A histidine at the end of a short helix, set between another histidine and a proline, marks this site on a cytochrome c family protein from an Alphaproteobacteria bacterium. The starting binder is a helical miniprotein of 79 residues. All structures are computed rather than measured, and the effect of each substitution is inferred from the predicted interface.

Target sequence: MVKLGENRYQDHCAGCHGWNLEGQVNWHKRDQDGYLPAPPHDETGHTWHHPDKLLFEMTKYGIQVLAGGDYKTRMPAYEGTLSDDDIVAVLSYIKSQWPDKVIQIHNEQINQ

Starting binder: MSEEARRLFRNLIRSARRQGFSPEELVAIAVYRGDEEIAEELRPELSEEAYERAREGVRREREEGEPFFAHAAFDEFEI

That histidine, target H50, meets binder Q19, E76 and F77. The binder's first helix lies along target E57, Y61 and L66, while its fifth helix and tail reach R30, L36, M58 and Y71.

The first design carries L12K and E76M, which are predicted to weaken binding sharply. In the starting binder, the current lead, L12 in helix 1 rests on target L66, and E76 in helix 5 hydrogen-bonds to target H49. The variant has no reliable pose. A charge beside leucine and the loss of a polar partner for histidine are both plausible causes.

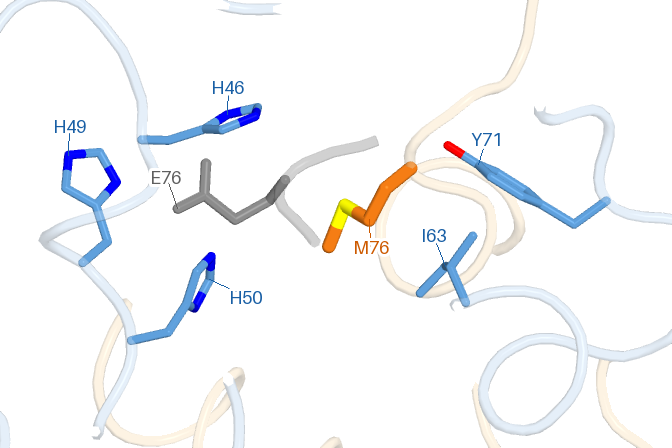
E76M overlaid on the earlier pose near target H46, H49 and H50, with the old side chain gray, the new one orange and target residues blue, as in all close-ups. Here and below, any dashes link polar atoms that lie close in one sampled model; the text counts only contacts that most of the models share.

In the presence of F74K and I79F, predicted binding appears greatly diminished. Binder F74 lies against target A67 and Y71, and the terminal I79 against L55 and M58. No dependable complex emerges, perhaps because lysine replaces a nonpolar surface with a charge, or because phenylalanine crowds the tail.

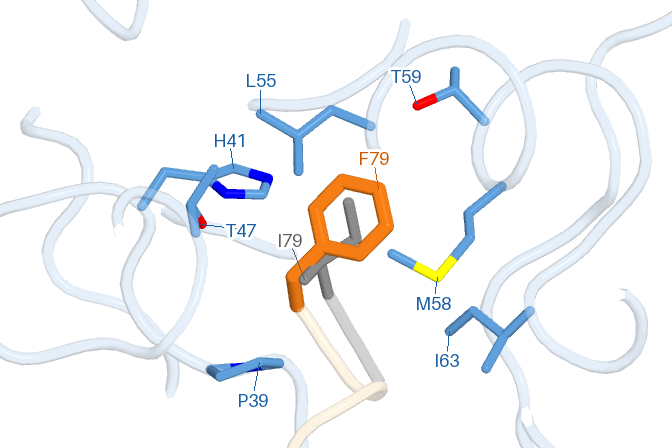
I79F near target L55, M58 and I63.

The binder with L8I and R18K roughly matches the current lead in predicted binding. In helix 1, I8 keeps the leucine's contacts with target E57 and Y61 and also reaches L66. K18 hydrogen-bonds to the backbone of target I110 and Q112, which arginine only grazes, and binder R7 pairs with E57 but approaches the like-charged K53. These conservative changes bring no clear gain and are not kept.

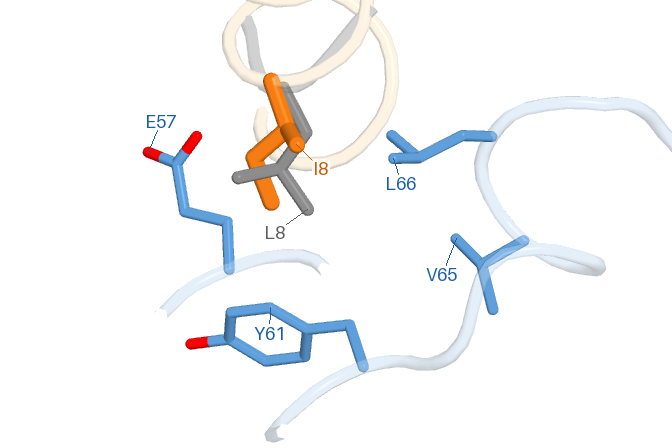
L8I beside target E57, Y61 and L66.

With Y32N and R33K, the design likely ranks below the current lead as a binder. In helix 2, Y32 only brushes the target, whereas R33 hydrogen-bonds to the backbone of V65 and L66 and lies against A67 and G68. The variant's placement is uncertain. Lysine keeps the charge but may not span the backbone carbonyls as arginine can, although Y32N could also contribute.

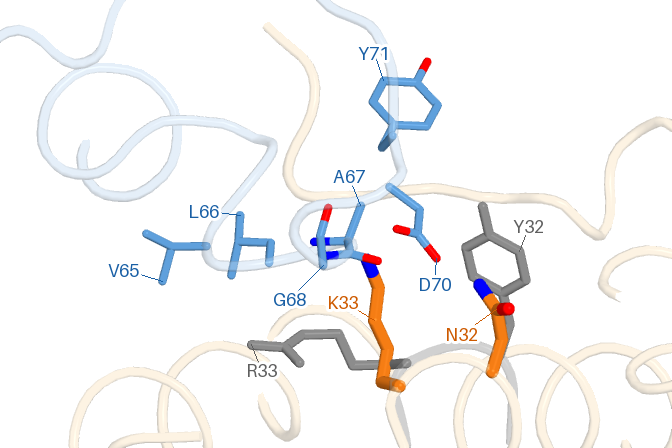
R33K and Y32N overlaid on the earlier pose near target V65, L66, A67 and Y71.

Against the target, the form with R18S and I79N is predicted to perform far worse than the current lead, and it finds no settled pose. Binder R18 has little contact to lose, so the likelier cause is a polar asparagine where I79 meets target L55 and M58.

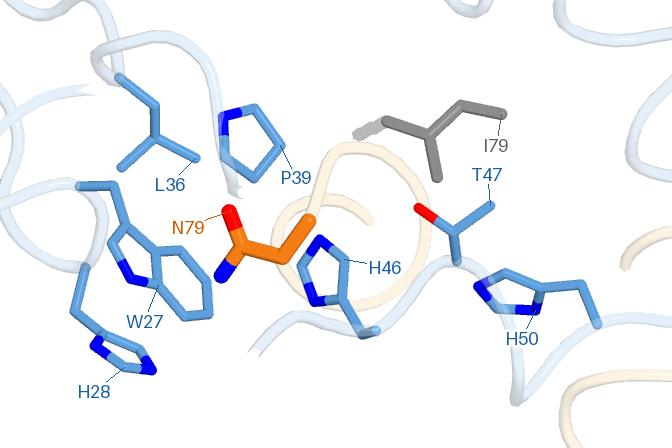
I79N overlaid on the earlier pose near target P39, H46, T47 and H50.

When E4R and E76H are modeled, the complex is stabilized. In helix 1, R4 trades the glutamate's hydrogen bond to target Y61 for packing against the ring and a salt bridge to E79. H76 keeps the backbone hydrogen bond to H50, packs among H46, H49 and H50, and hydrogen-bonds to H46 instead of H49. Binder Q19 gains contact with H49, while E78 loses its backbone bond to H46. Either the charge pair or the histidine packing could account for the gain, and this design becomes the current lead.

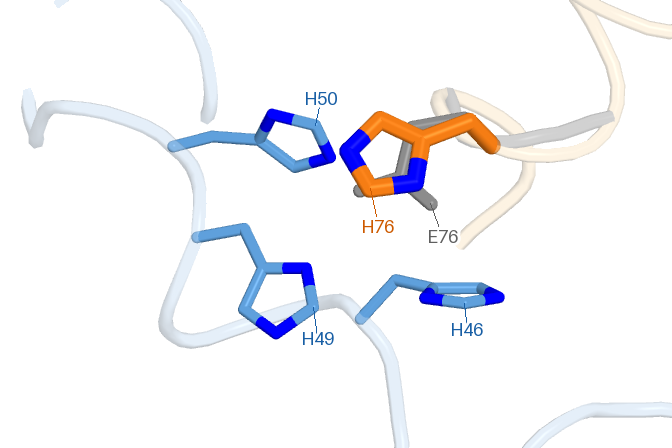
E76H among target H46, H49 and H50.

D75Y and E78R are expected to weaken binding severely. Binder D75, in helix 5, forms a salt bridge with target R30 and hydrogen-bonds to Y71. E78, in the tail, hydrogen-bonds to T73, and both touch L36. Replacing two acids with larger residues, one of them positive, may disrupt this network, and no credible pose remains.

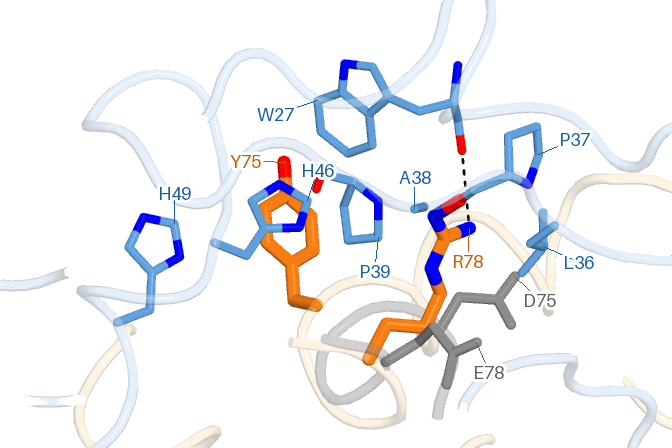
E78R and D75Y near target W27, L36, P39 and H46.

With R33E and F77M present, modeled binding appears much reduced, and the binder cannot be placed reliably. Glutamate cannot donate the hydrogen bonds that R33 offers the backbone of target V65 and L66. Methionine lacks the flat ring that F77, in helix 5, sets against H50, L54 and M58. Either loss could suffice.

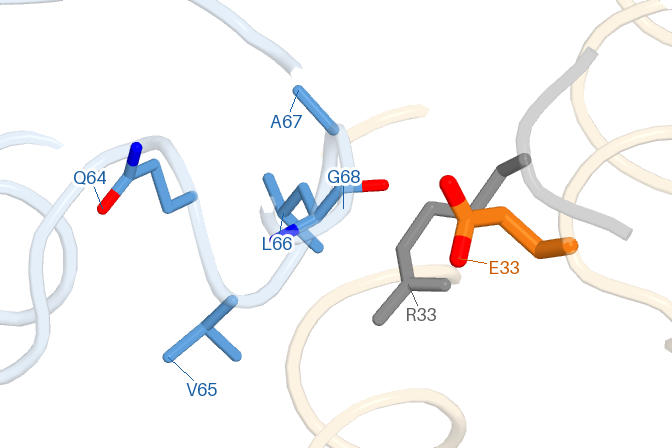
R33E near target V65, L66, A67 and G68.

The binder with S15L and Q19S falls far short of the current lead in predicted binding. In helix 1, S15 sits against target P51, and Q19 hydrogen-bonds to H50 and the backbone of H49. The variant has no trustworthy pose, possibly because leucine is too large beside the proline or serine too short to reach the histidines.

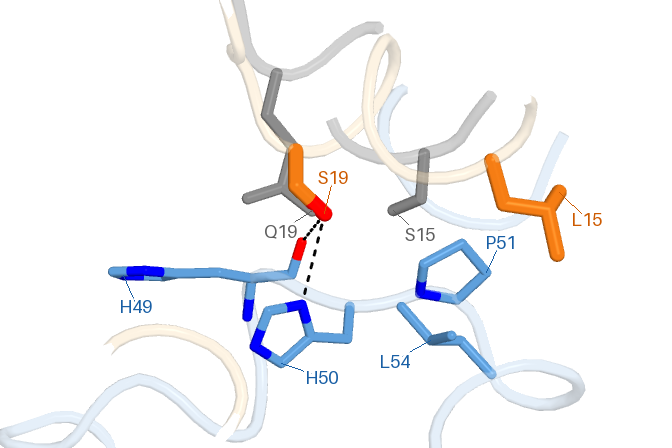
Q19S and S15L near target H49, H50 and P51.

With R62K and H71I, the design likely ranks above the current lead as a binder. K62, in helix 4, preserves the arginine's salt bridge to target D70. In helix 5, H71 packs against target Y71, whereas I71 only skims Y71 and R30. The contacts do not explain the improvement. Both substitutions are carried forward.

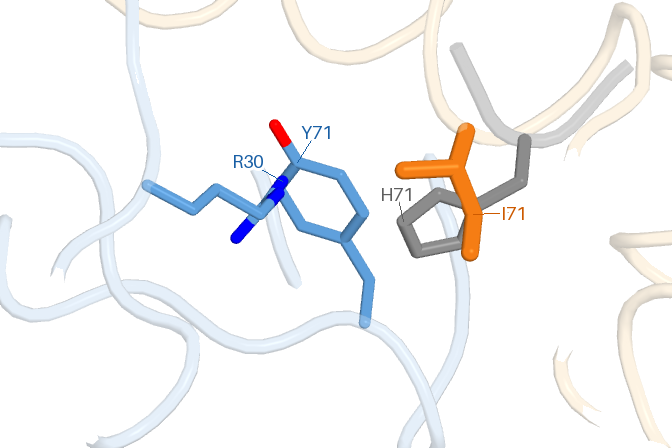
H71I beside target R30 and Y71.

The form with Q19E and Y32E is computed to perform much worse against the target than the current lead. Binder E19 still hydrogen-bonds to target H50 but loses the glutamine's packing and backbone bond at H49, and binder H76 also stops packing there. E32 gives up the tyrosine's slight contacts. Glutamate lacks the amide donor that a backbone carbonyl needs, which may explain the loss at H49.

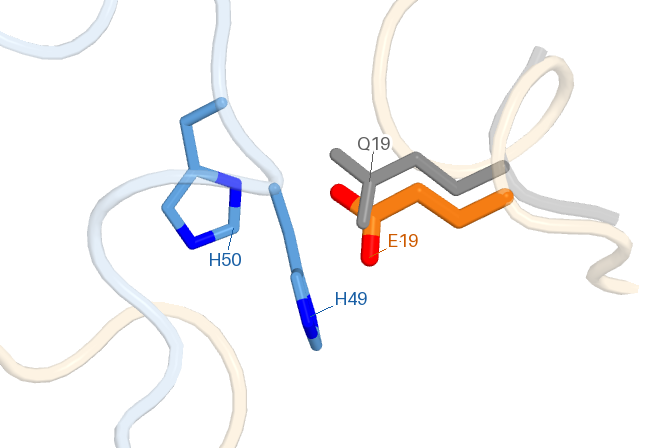
Q19E beside target H49 and H50.

When K62R and H76E are modeled, the complex is strongly destabilized and has no well-defined pose. In the current lead, K62 pairs with target D70 and H76 packs against H46 and H49. Both substitutions restore starting residues that made good contacts, so the size of the drop is unexplained and may depend on the changes made since.

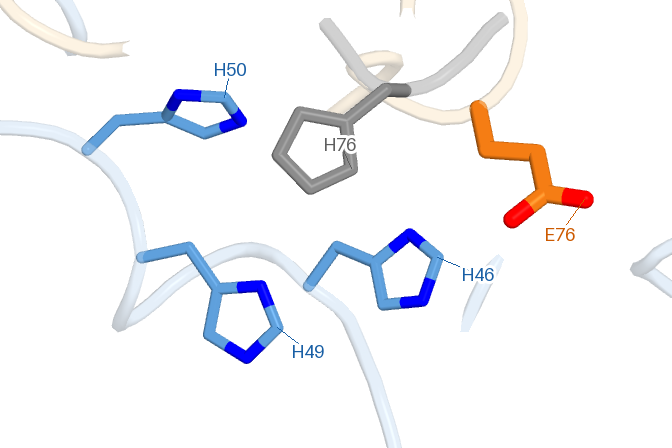
H76E near target H46, H49 and H50.

F69L and E78H are predicted to strengthen binding. Position 69, in helix 5, has no lasting target contact with either side chain, and H78 retains the glutamate's packing on target L36 and hydrogen bond to T73. Binder H76 gains hydrogen bonds to H46 and H49, while F74 and D75 lose their backbone bonds to Y71. A small resettling of the helix end may be responsible. This design is now the current lead.

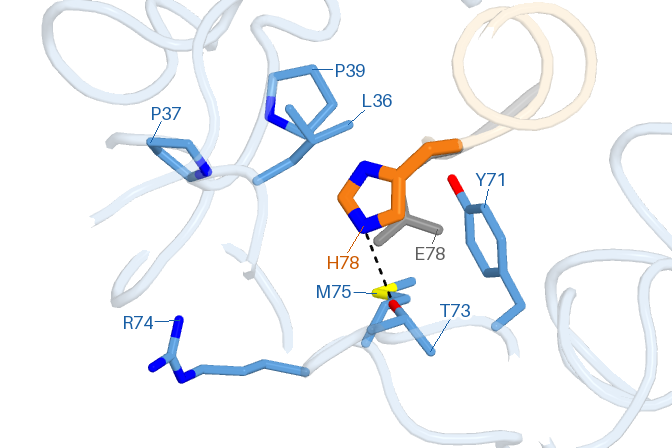
E78H near target L36, Y71 and T73.

In the presence of N11Q and Q19N, predicted binding appears markedly diminished. In helix 1, Q11 loses the asparagine's hydrogen bond to target E57 and only grazes K53 and L54, while the shorter N19 hardly reaches H49 and H50. Binder R4, L8 and R18 also lose contacts, although K62 regains its salt bridge to D70. Both substitutions keep the amide, which suggests that side-chain length matters along this helix.

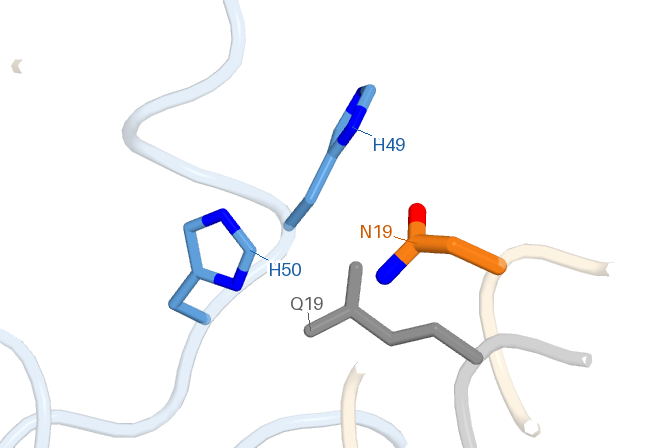
Q19N beside target H49 and H50.

The binder with L12I and H78M is predicted to underperform the current lead by a wide margin, with no convincing pose. Isoleucine branches closer to the backbone and may fit target L66 less well than L12 does. Methionine could still touch L36 but is a poor replacement for the hydrogen bond from H78 to T73.

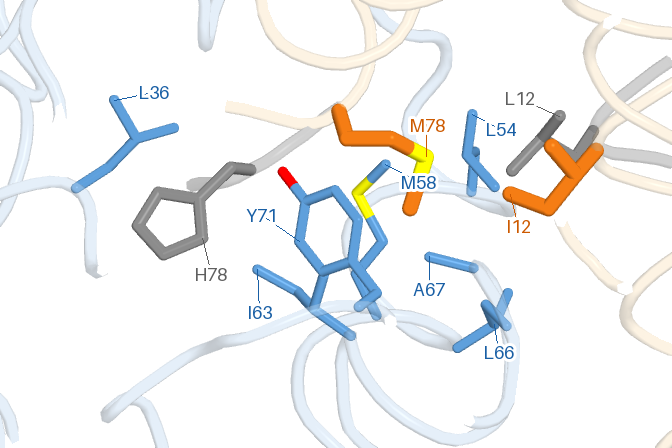
H78M and L12I near target L36, L66 and Y71.

With L12M and F77H, the design likely ranks far below the current lead as a binder, and its position on the target is unresolved. Histidine brings a smaller, polar ring to the patch that F77 covers at target H50, L54 and M58. Flexible methionine may also fit L66 less snugly than leucine. The two effects cannot be separated.

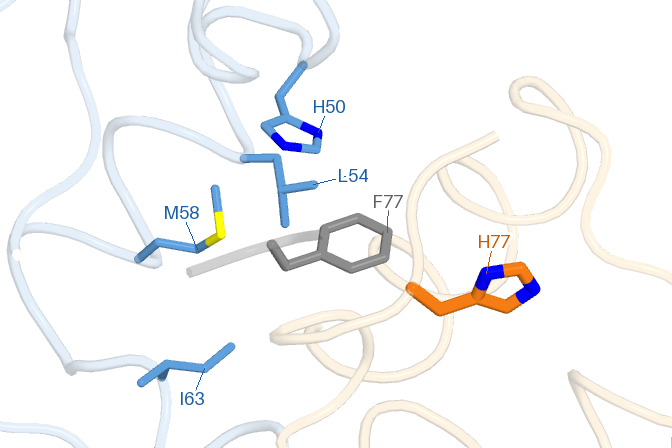
F77H overlaid on the earlier pose near target H50, L54 and M58.

Against the target, the form with N11D and D35N is predicted to perform better than the current lead. Binder D11 exchanges the hydrogen bond to target E57 for a salt bridge to K53, although it remains near the like-charged E57. Loop position 35 stays free of steady contact, and binder F9 and F74 now pack on L66. The charge pair and the added packing plausibly outweigh the repulsion, and both substitutions are kept.

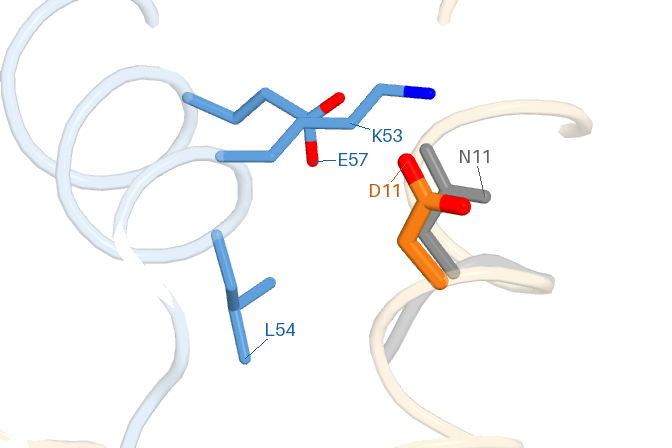
N11D near target K53, L54 and E57.

This last design is the best overall, with a confidently modeled interface and predicted binding far better than at the start. It carries E4R, N11D, D35N, R62K, F69L, H71I, E76H and E78H.

Final binder: MSERARRLFRDLIRSARRQGFSPEELVAIAVYRGNEEIAEELRPELSEEAYERAREGVRREKEEGEPFLAIAAFDHFHI

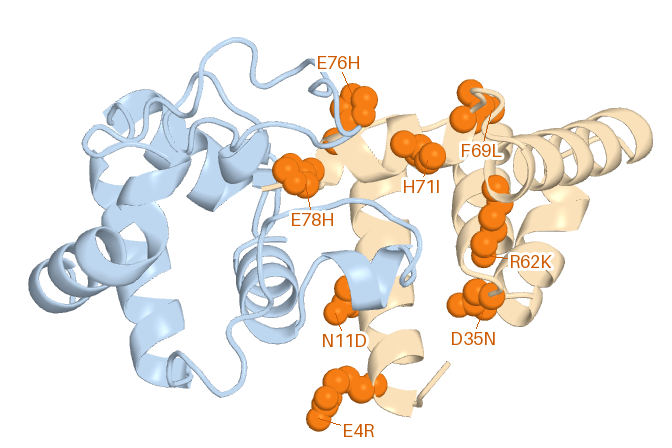
The final complex, with the target pale blue, the binder pale orange and side chains that differ from the start as orange spheres.

Because every substitution is tested in a pair, preferences at single positions remain inferences. The predictions favor nonpolar cover for the target's hydrophobic surface: binder L12 and F9 on L66, leucine or isoleucine at position 8 on Y61, F74 on L66, A67 and Y71, F77 on H50, L54 and M58, and I79 on M58. Around this surface they favor complementary charges, with binder R4 facing target E79, D11 facing K53 and D75 facing R30. Hydrogen bonds come from binder Q19 and H76 at the target's histidine cluster, R33 at the backbone of V65 and L66, and histidine or glutamate at position 78 against T73.

The predictions disfavor polar or charged replacements for the nonpolar anchors, a shorter or acidic side chain at position 19, and removal of the arginine at position 33. Even conservative replacements for L12 and F77 appear only in designs predicted to bind much more weakly, so both are best retained.